# Tuning a minibinder against a Paenibacillus DUF6985 protein

The target is a DUF6985 domain-containing protein from Paenibacillus, possibly shown here as just one domain. Its binding site spans helices, strands and loops, mixing aromatic side chains with many acidic ones. A 66-residue minibinder meets it with helices 1 and 2. All structures and effects here are model predictions, untested by experiment.

Target sequence: MTKQILDLTLDEFGYKGMINLPVWNEFTSNSDDVYEVNFGGDINSPLLSELRDTYDFIVSNQEEIKNVILQELFEEYSGFQAKYCDDEDDEFMPDLTCVNDLKPLISLARVHILDVIKDGIAYIGFEFDCSWDEEHGFGVMLFKNEVVAMGGSDSSFLSWIANDHLNESSDSN

Starting binder: GREELEKERAKLLELYVFLRFRHAETLEKIEANGSEALEKIKESIEMKMEGTLEEIAEVEEMIARA

Predicted starting complex, target first:
Amino acid sequence: MTKQILDLTLDEFGYKGMINLPVWNEFTSNSDDVYEVNFGGDINSPLLSELRDTYDFIVSNQEEIKNVILQELFEEYSGFQAKYCDDEDDEFMPDLTCVNDLKPLISLARVHILDVIKDGIAYIGFEFDCSWDEEHGFGVMLFKNEVVAMGGSDSSFLSWIANDHLNESSDSN
Amino acid sequence: GREELEKERAKLLELYVFLRFRHAETLEKIEANGSEALEKIKESIEMKMEGTLEEIAEVEEMIARA
């Protein structure tokens, strides 16, 4: 078990650092083992230990996280294909036969660790470039190994998505 | 009512922050190795930023009248 020392830099969007996710190196546009990780919200809050624990969770569980992201995208892909690809799709949204056919279509751009906490761990966003929508990209919100939402790249960042999931068992609207 | 409008305003502000982040990233990519594709993405983000600001202004006016 290894706790990472977070070497963060501050910019106008918050704190950012680097995260080692070699499981994503097989994807088309990034051959580096390390990716940018951004921390949302006010990093000066008392949530620092939860953010560190989440960072460590991502590194320790990266293979399982990758598998659930790819499986969910694979299952949703035919729906996207049907929406976009009547007669013009063959290079940008080719037919898939297995999950590995996704490799040339997406590239992990960065990870977001949100300031929404459930059970001591933060919600996580994975932001991708994708072949079918250069303009909007592709994004996934997760809680641990559970896919919470999937959509354009903003789905990896918008904390209200995470808050809706957190409040899901509540009857108040 | 006012509470729903405040929630809508907060969602739009968060979207605006994300668009600013993407805009800054796109500008960095253009400086490093600009392309026609990157310039089009930059322009699309700028249009969405302007639209989001207009929506925020509309919601803020509705809040002021509530």
């Amino acid at each position: 078990m290894t706790k990472q020392i977070l070497d963060l830099t501050l910019d106008e969007f918050g704190y950012k650092g680097m995260i080692n996710l070699p499981v994503w190196n097989e994807f088309t546009s990034n051959s580096d083992d390390v990716y940018e990780v951004n921390f949302g919200g006010d990093i000066n809050s008392p949530l620092l230990s939860e953010l560190r624990d989440t960072y460590d969770f991502i590194v320790s569980n990266q293979e399982e996280i990758k598998n659930v992201i790819l499986q969910e995208l694979f299952e949703e892909y035919s729906g996207f294909q049907a929406k976009y690809c009547d007669d013009e799709d063959d290079e940008f949204m080719p037919d898939l036969t297995c999950v590995n056919d996704l490799k040339p279509l997406i590239s992990l751009a960065r990870v977001h660790i949100l300031d929404v906490i459930k059970d001591g761990i933060a919600y996580i966003g994975f932001e991708f470039d994708c072949s079918w929508d250069e303009e909007h990209g592709f994004g996934v919100m997760l809680f641990k190994n559970e896919v919470v939402a999937m959509g354009g790249s903003d789905s990896s960042f918008l904390s209200w998505i995470a808050n809706d999931h957190l409040n899901e068992s509540s009857d108040s609207n | 009512g006012r509470e729903e409008l405040e929630k809508e305003r907060a969602k739009l502000l968060e979207l605006y922050v994300f668009l600013r982040f993407r805009h800054a990233e796109t500008l960095e990519k253009i400086e490093a190795n600009g392309s026609e594709a990157l310039e089009k993405i930059k322009e699309s983000i700028e249009m969405k930023m302007e639209g989001t600001l207009e929506e925020i202004a509309e919601v803020e006016e509705m809040i002021a009248r509530a």

Each design makes swaps in the template, the best binder so far, and is compared with it.

## Design 1: E14D/A37L

Binder Glu14, on helix 1, packs against target Leu158 and Ser159 and hydrogen-bonds to the serine. Ala37, on helix 2, has no steady contact. Which direction does binding move with E14D/A37L?

Prediction: Upward, and both swaps enter the template.

Asp14 hydrogen-bonds to the backbone of target Ser159 and Trp160, while Leu37 reaches target Glu134. Nearby packing shifts too, with binder Phe21 gaining target His112 and Phe157. The shorter acid may fit the backbone better, but either swap could explain the gain.

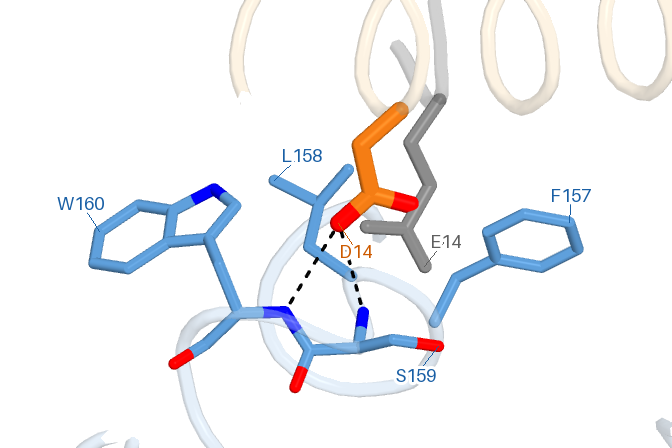
E14D beside target Phe157, Leu158, Ser159 and Trp160, with the old side chain gray, the new one orange and target residues blue. Throughout, dashed lines are the polar contacts of just the one model drawn; only those that persist from model to model count as bonds in the text.

## Design 2: D14K/F21Y

Binder Asp14 holds the target backbone at Ser159 and Trp160. Phe21, also on helix 1, rests against target Phe13, Arg110, His112 and Phe157. Should I expect D14K/F21Y to boost binding?

Prediction: No, expect a steep decline. The template stays.

No reliable binding pose emerges. Lysine cannot accept backbone hydrogen bonds as aspartate does, and tyrosine's hydroxyl may crowd the ring's seat.

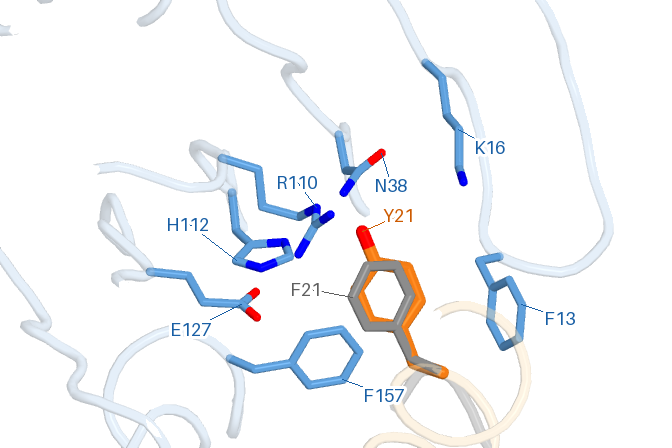
F21Y overlaid on the template's pose, near target Phe13, Arg110, His112 and Phe157.

## Design 3: F18M/F21I

Binder Phe18 lies against target Ser153, Asp154 and Phe157, the last of which Phe21 also touches. Would F18M/F21I hurt how this binder sticks to the target?

Prediction: Yes, badly. Neither swap is kept.

The model cannot place the binder with confidence. Both replacements are hydrophobic, so flat aromatic shape may matter at one or both positions.

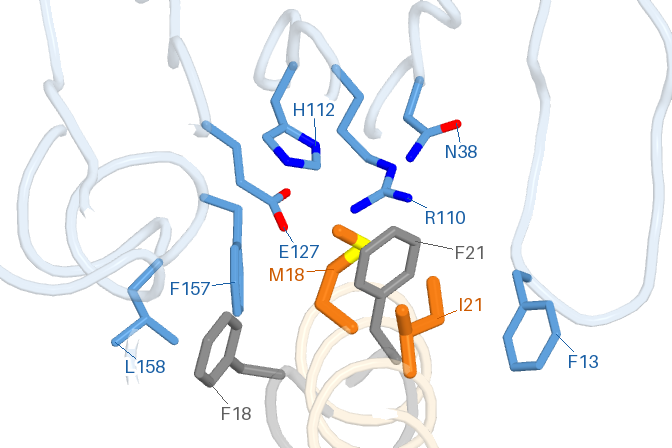
F18M/F21I with target Phe13, Arg110, His112 and Phe157.

## Design 4: R22Y

On helix 1, binder Arg22 forms a salt bridge with target Glu127 and hydrogen-bonds to the backbone of target Glu135. Which way does R22Y move binding?

Prediction: Sharply downward, so Arg22 remains.

The complex has no dependable pose. A bulky, neutral ring probably cannot replace a positive charge in this acidic patch.

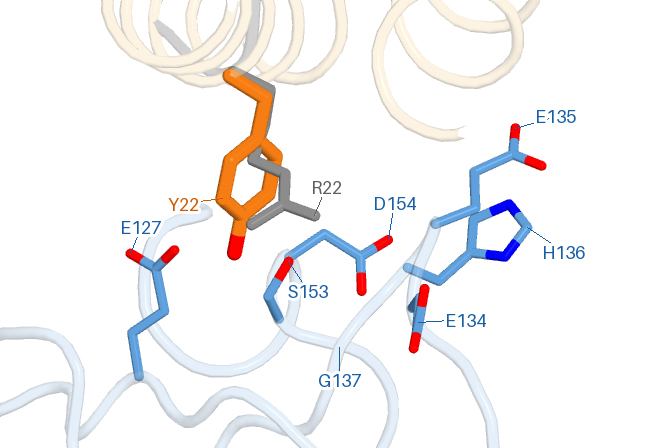
R22Y overlaid on the template's pose, near target Glu127, Glu135 and His136.

## Design 5: K29F/I41D

Binder Lys29, on helix 1, forms a salt bridge with target Asp129. Ile41, on helix 2, leans on target Glu134 and Glu135. Should I expect K29F/I41D to strengthen binding?

Prediction: No, expect a large drop. The template is unchanged.

The binder's placement becomes uncertain. Phenylalanine cannot form the salt bridge, and aspartate would bring negative charge to an acidic loop. Either could be costly.

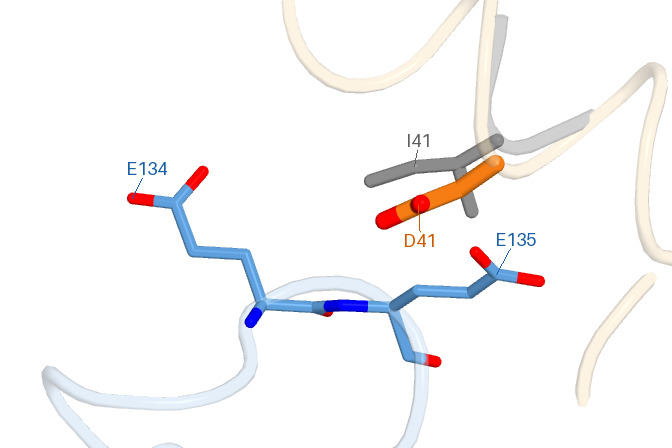
I41D overlaid on the template's pose, beside target Glu134 and Glu135.

## Design 6: R22E

This swap reverses the charge of binder Arg22, the partner of target Glu127. Would R22E hurt the binder's hold?

Prediction: Yes, severely, and it is discarded.

No convincing pose is found. Repulsion from target Glu127 plausibly replaces the former attraction.

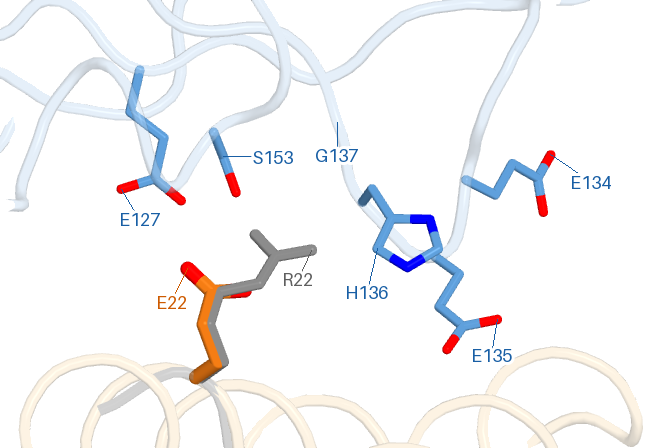
R22E overlaid on the template's pose, near target Glu127, Glu134 and Glu135.

## Design 7: F18T/R22M

Binder Phe18 covers target Ser153, Asp154 and Phe157, and one helical turn along, Arg22 pairs with target Glu127. Which direction does binding take with F18T/R22M?

Prediction: Far downward. Both swaps are dropped.

The docking is too uncertain to show contacts. Threonine offers much less packing surface, and methionine is long but uncharged. Their separate costs are unknown.

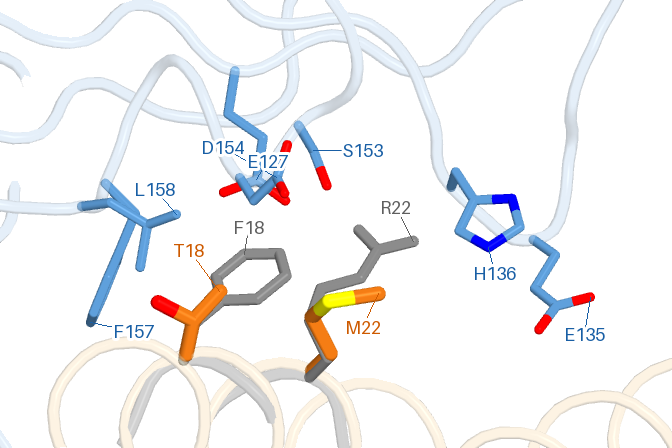
F18T/R22M overlaid on the template's pose, near target Glu127, Ser153, Asp154 and Phe157.

## Design 8: D14N/F21H

Binder Asp14 accepts hydrogen bonds from the target backbone, while Phe21 sits among target Phe13, Arg110, His112 and Phe157. Should I expect a boost from D14N/F21H?

Prediction: No, expect much weaker binding. The template stands.

The model settles on no trustworthy pose. Shapes change little, so the lost charge at 14, the more polar ring at 21, or both may be responsible.

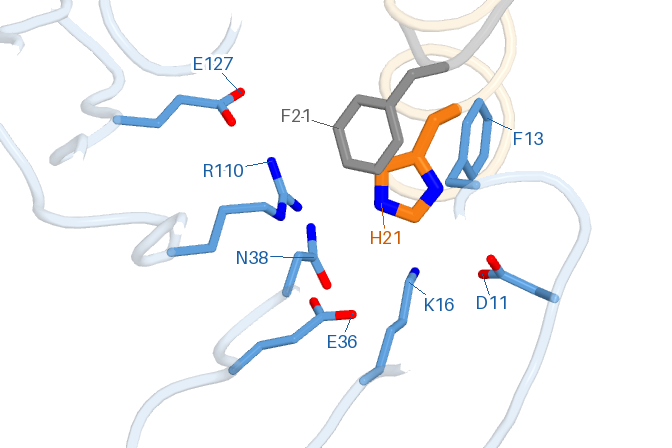
F21H with target Phe13, Glu36, Asn38 and Arg110.

## Design 9: R22K

Binder Arg22 reaches both the side chain of target Glu127 and the backbone of target Glu135. Would R22K hurt binding?

Prediction: No, it should help, actually. Lys22 joins the template.

Lysine keeps the Glu127 salt bridge, supporting the idea that this position needs positive charge. It also gives up the backbone bond and sits near target Arg110, a like charge, so the contacts do not explain its edge over arginine.

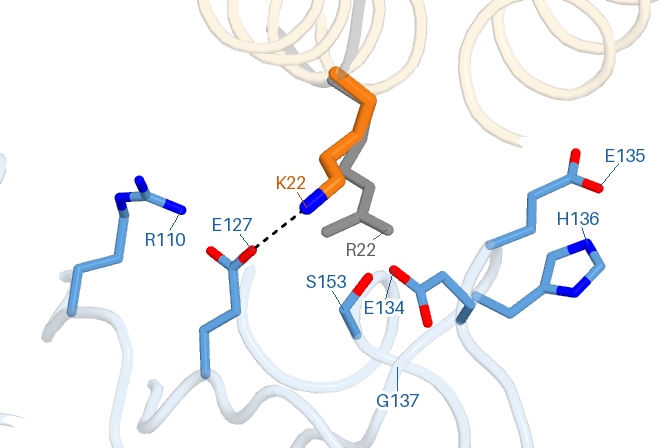
R22K with target Arg110, Glu127 and Glu135.

## Design 10: R20S

Binder Arg20, on helix 1, forms a salt bridge with target Glu12 and packs against target Phe13. Which direction does binding move with R20S?

Prediction: Steeply downward, so Arg20 is retained.

The binder no longer has a well-defined position. Short, neutral serine probably supplies neither the charge pairing nor the packing this target loop favors.

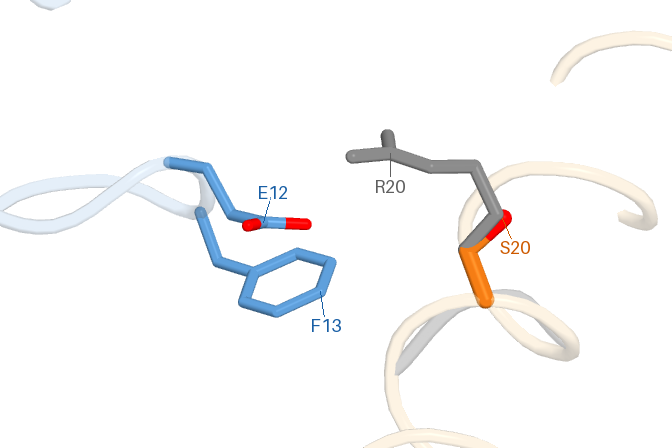
R20S overlaid on the template's pose, beside target Glu12 and Phe13.

## Design 11: F21A/K22Y

Binder Phe21 nestles between target residues including Phe13 and Phe157, and Lys22 pairs with target Glu127. Should I expect F21A/K22Y to improve binding?

Prediction: No, expect a major decline. Neither swap carries forward.

No credible pose results. Tyrosine at 22 is already unfavorable alone in design 4, so this design says little about alanine at 21.

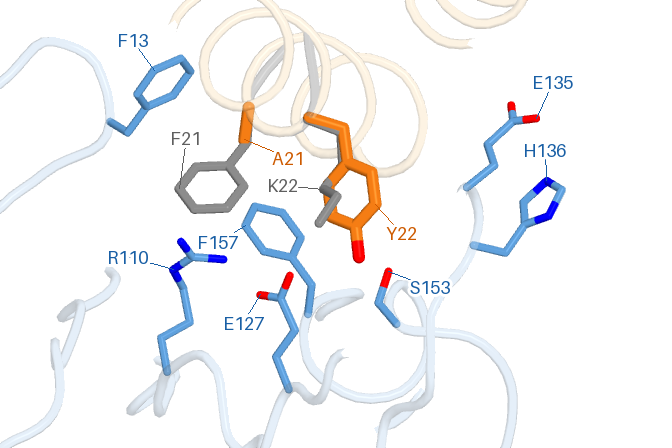
F21A/K22Y overlaid on the template's pose, near target Phe13, Arg110, Glu127 and Phe157.

## Design 12: K7Y/L15Y

On helix 1, binder Lys7 only grazes target Asp164, and Leu15 just brushes target Leu158. Would K7Y/L15Y weaken the binder's grip?

Prediction: No, it should tighten it. The template takes both tyrosines.

Tyr7 hydrogen-bonds to target Asp164, and Tyr15 packs against target Leu158. The larger side chains seem to close gaps at the interface's edge, though neither is tried alone.

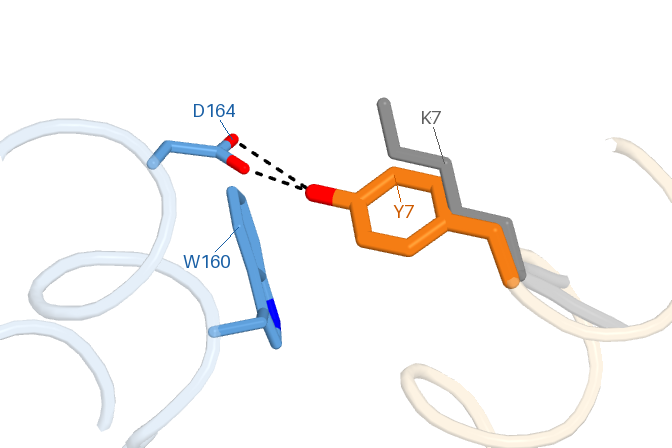
K7Y with target Trp160 and Asp164.

## Design 13: F21P

Binder Phe21 contacts target Phe13, Arg110, His112 and Phe157 from within helix 1. Where does binding go with F21P?

Prediction: A long way down. Phe21 stays.

Of those partners, Pro21 keeps only Phe13. Binder Asp14 also loses its packing on target Leu158, and binder Arg20 its salt bridge to target Glu12. Proline removes the aromatic ring and may distort the helix, which could explain the wider losses.

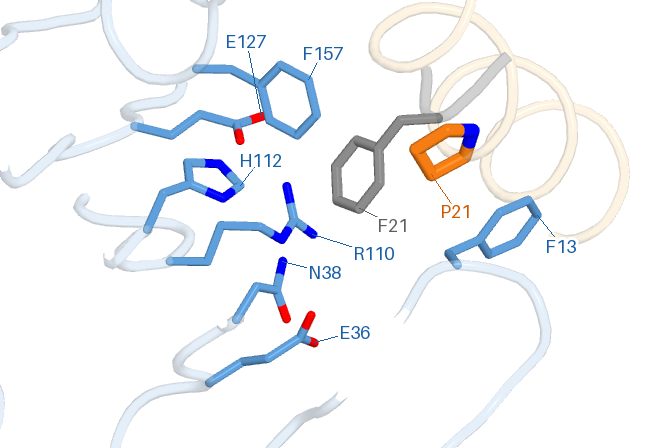
F21P with target Phe13, Arg110, His112 and Phe157.

## Design 14: L37R/I41D

On helix 2, binder Leu37 rests on target Glu134, and Ile41 on target Glu134 and Glu135. Should I expect L37R/I41D to boost binding?

Prediction: No, expect a decline. The template keeps Leu37 and Ile41.

Neither new residue holds a steady contact, even though arginine could in principle pair with glutamate. This loop may prefer nonpolar packing along its side chains, and Asp41 may be repelled.

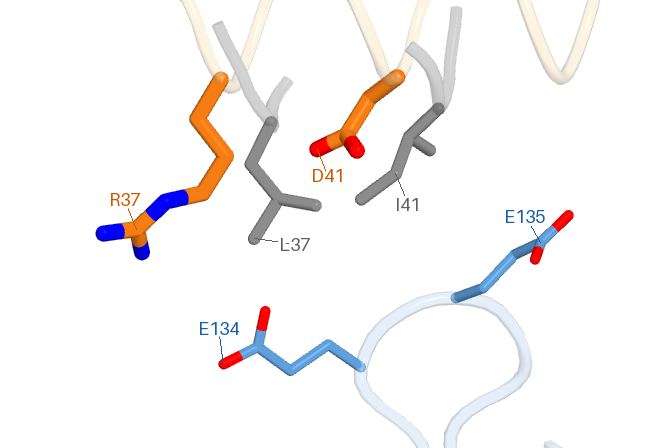
L37R/I41D beside target Glu134 and Glu135.

## Design 15: A24L

Binder Ala24, on helix 1, packs against target Phe13. Would A24L hurt how the binder sticks?

Prediction: No, likely no real effect. The template keeps alanine.

Leu24 makes only glancing contact with target Phe13, so its extra bulk apparently adds no useful packing.

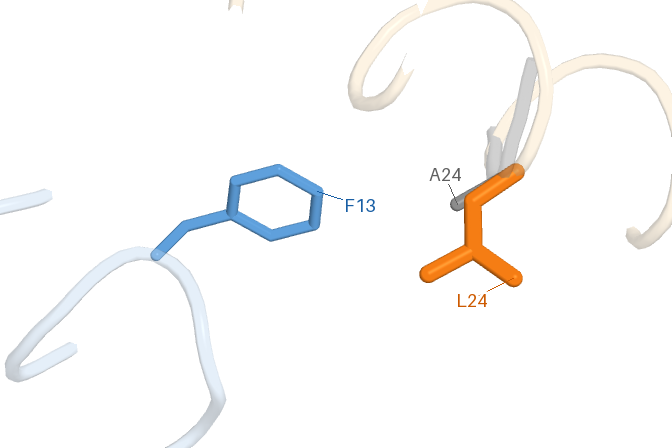
A24L beside target Phe13.

## Design 16: K11E/D14S

Binder Lys11 lies on target Trp160. A turn along helix 1, Asp14 packs against target Leu158, Ser159 and Trp160 and bonds to the backbone there. Which direction does binding move with K11E/D14S?

Prediction: Strongly downward, and both swaps are set aside.

Both new residues still touch target Trp160, but Ser14 loses the backbone hydrogen bonds and the other packing. That is a plausible cause, although the charge reversal at 11 may contribute.

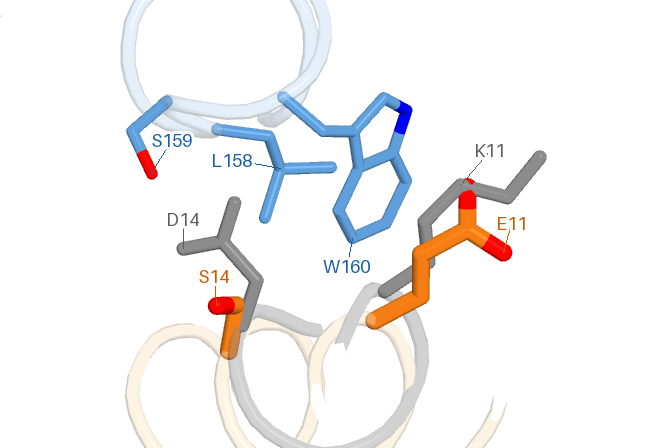
K11E/D14S with target Leu158, Ser159 and Trp160.

## Design 17: S44A

Binder Ser44, on helix 2, hydrogen-bonds to target Glu135. Should I expect S44A to boost binding?

Prediction: No, expect essentially no change. Ser44 remains.

Ala44 loses the bond and scarcely reaches target Glu135. The bond seems to be worth little, perhaps because water can replace it.

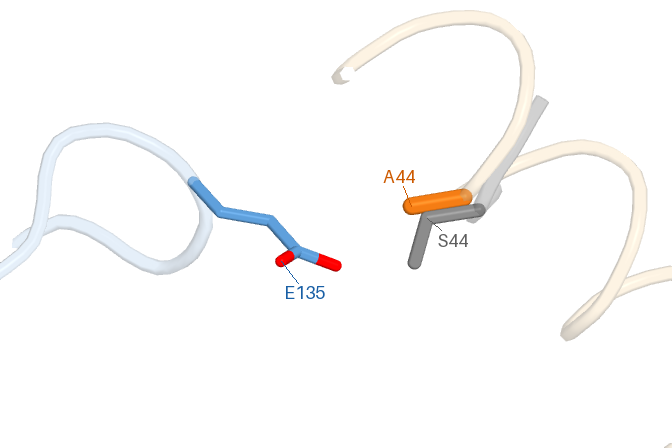
S44A beside target Glu135.

## Design 18: E25D/E50A

Binder Glu25, on helix 1, forms a salt bridge with target Arg110 while lying near the like charge of target Glu127. Glu50, on helix 2, has no lasting target contact. Would E25D/E50A hurt binding?

Prediction: No, binding should stay about level. The template is left as it is.

Asp25 keeps the salt bridge without the close approach to Glu127, Ala50 makes no steady contact, and binder Phe21 picks up target Asn38. Either acid appears to serve at 25.

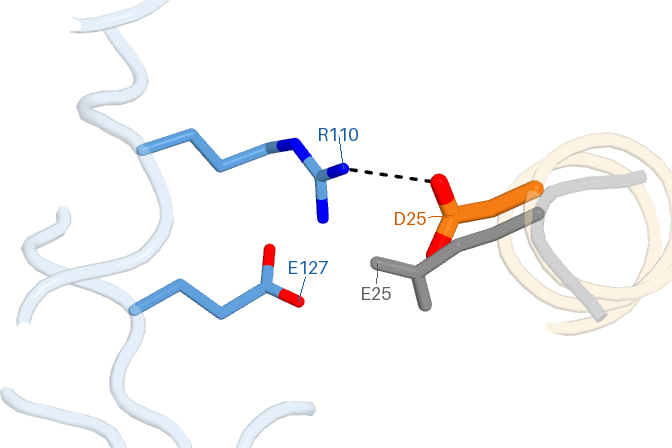
E25D with target Arg110 and Glu127.

## The final binder and what this target wants

The best overall is design 12, which carries K7Y/E14D/L15Y/R22K/A37L. It is predicted to bind far better than the starting binder, with a confidently modelled interface.

Final binder: GREELEYERAKLLDYYVFLRFKHAETLEKIEANGSELLEKIKESIEMKMEGTLEEIAEVEEMIARA

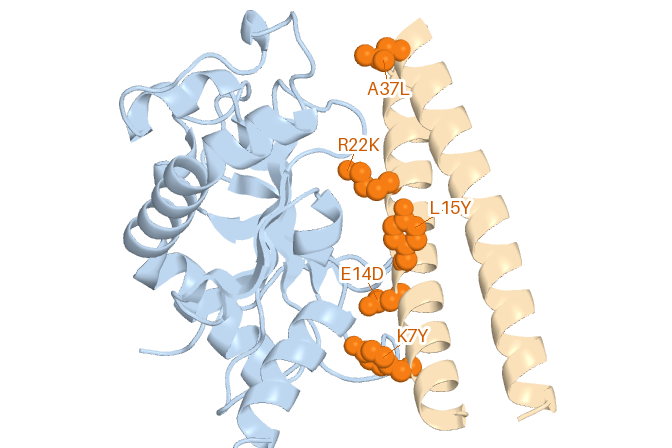
The whole final complex, with the target pale blue, the binder pale orange and side chains that differ from the start as orange spheres.

The predictions favor an interface carried by binder helix 1. The clearest evidence, from single swaps, supports positive charge at 22 facing target Glu127, with lysine ahead of arginine, and Arg20 against target Glu12 and Phe13.

They also favor Phe18 and Phe21 around target Phe157, and Asp14 against the backbone of target Ser159 and Trp160. Every design that replaces one of these fares far worse, though only F21P does so without a second swap. Tyr7 and Tyr15 help as a pair, reaching target Asp164 and Leu158. On helix 2, nonpolar Leu37 and Ile41 appear to suit the target's Glu134–Glu135 loop.

There is predicted latitude for leucine at binder position 24, aspartate at 25, and alanine at 44 and 50. The predictions argue against a neutral or acidic residue at 22, serine at 20, proline at 21 and, less certainly, aspartate at 41.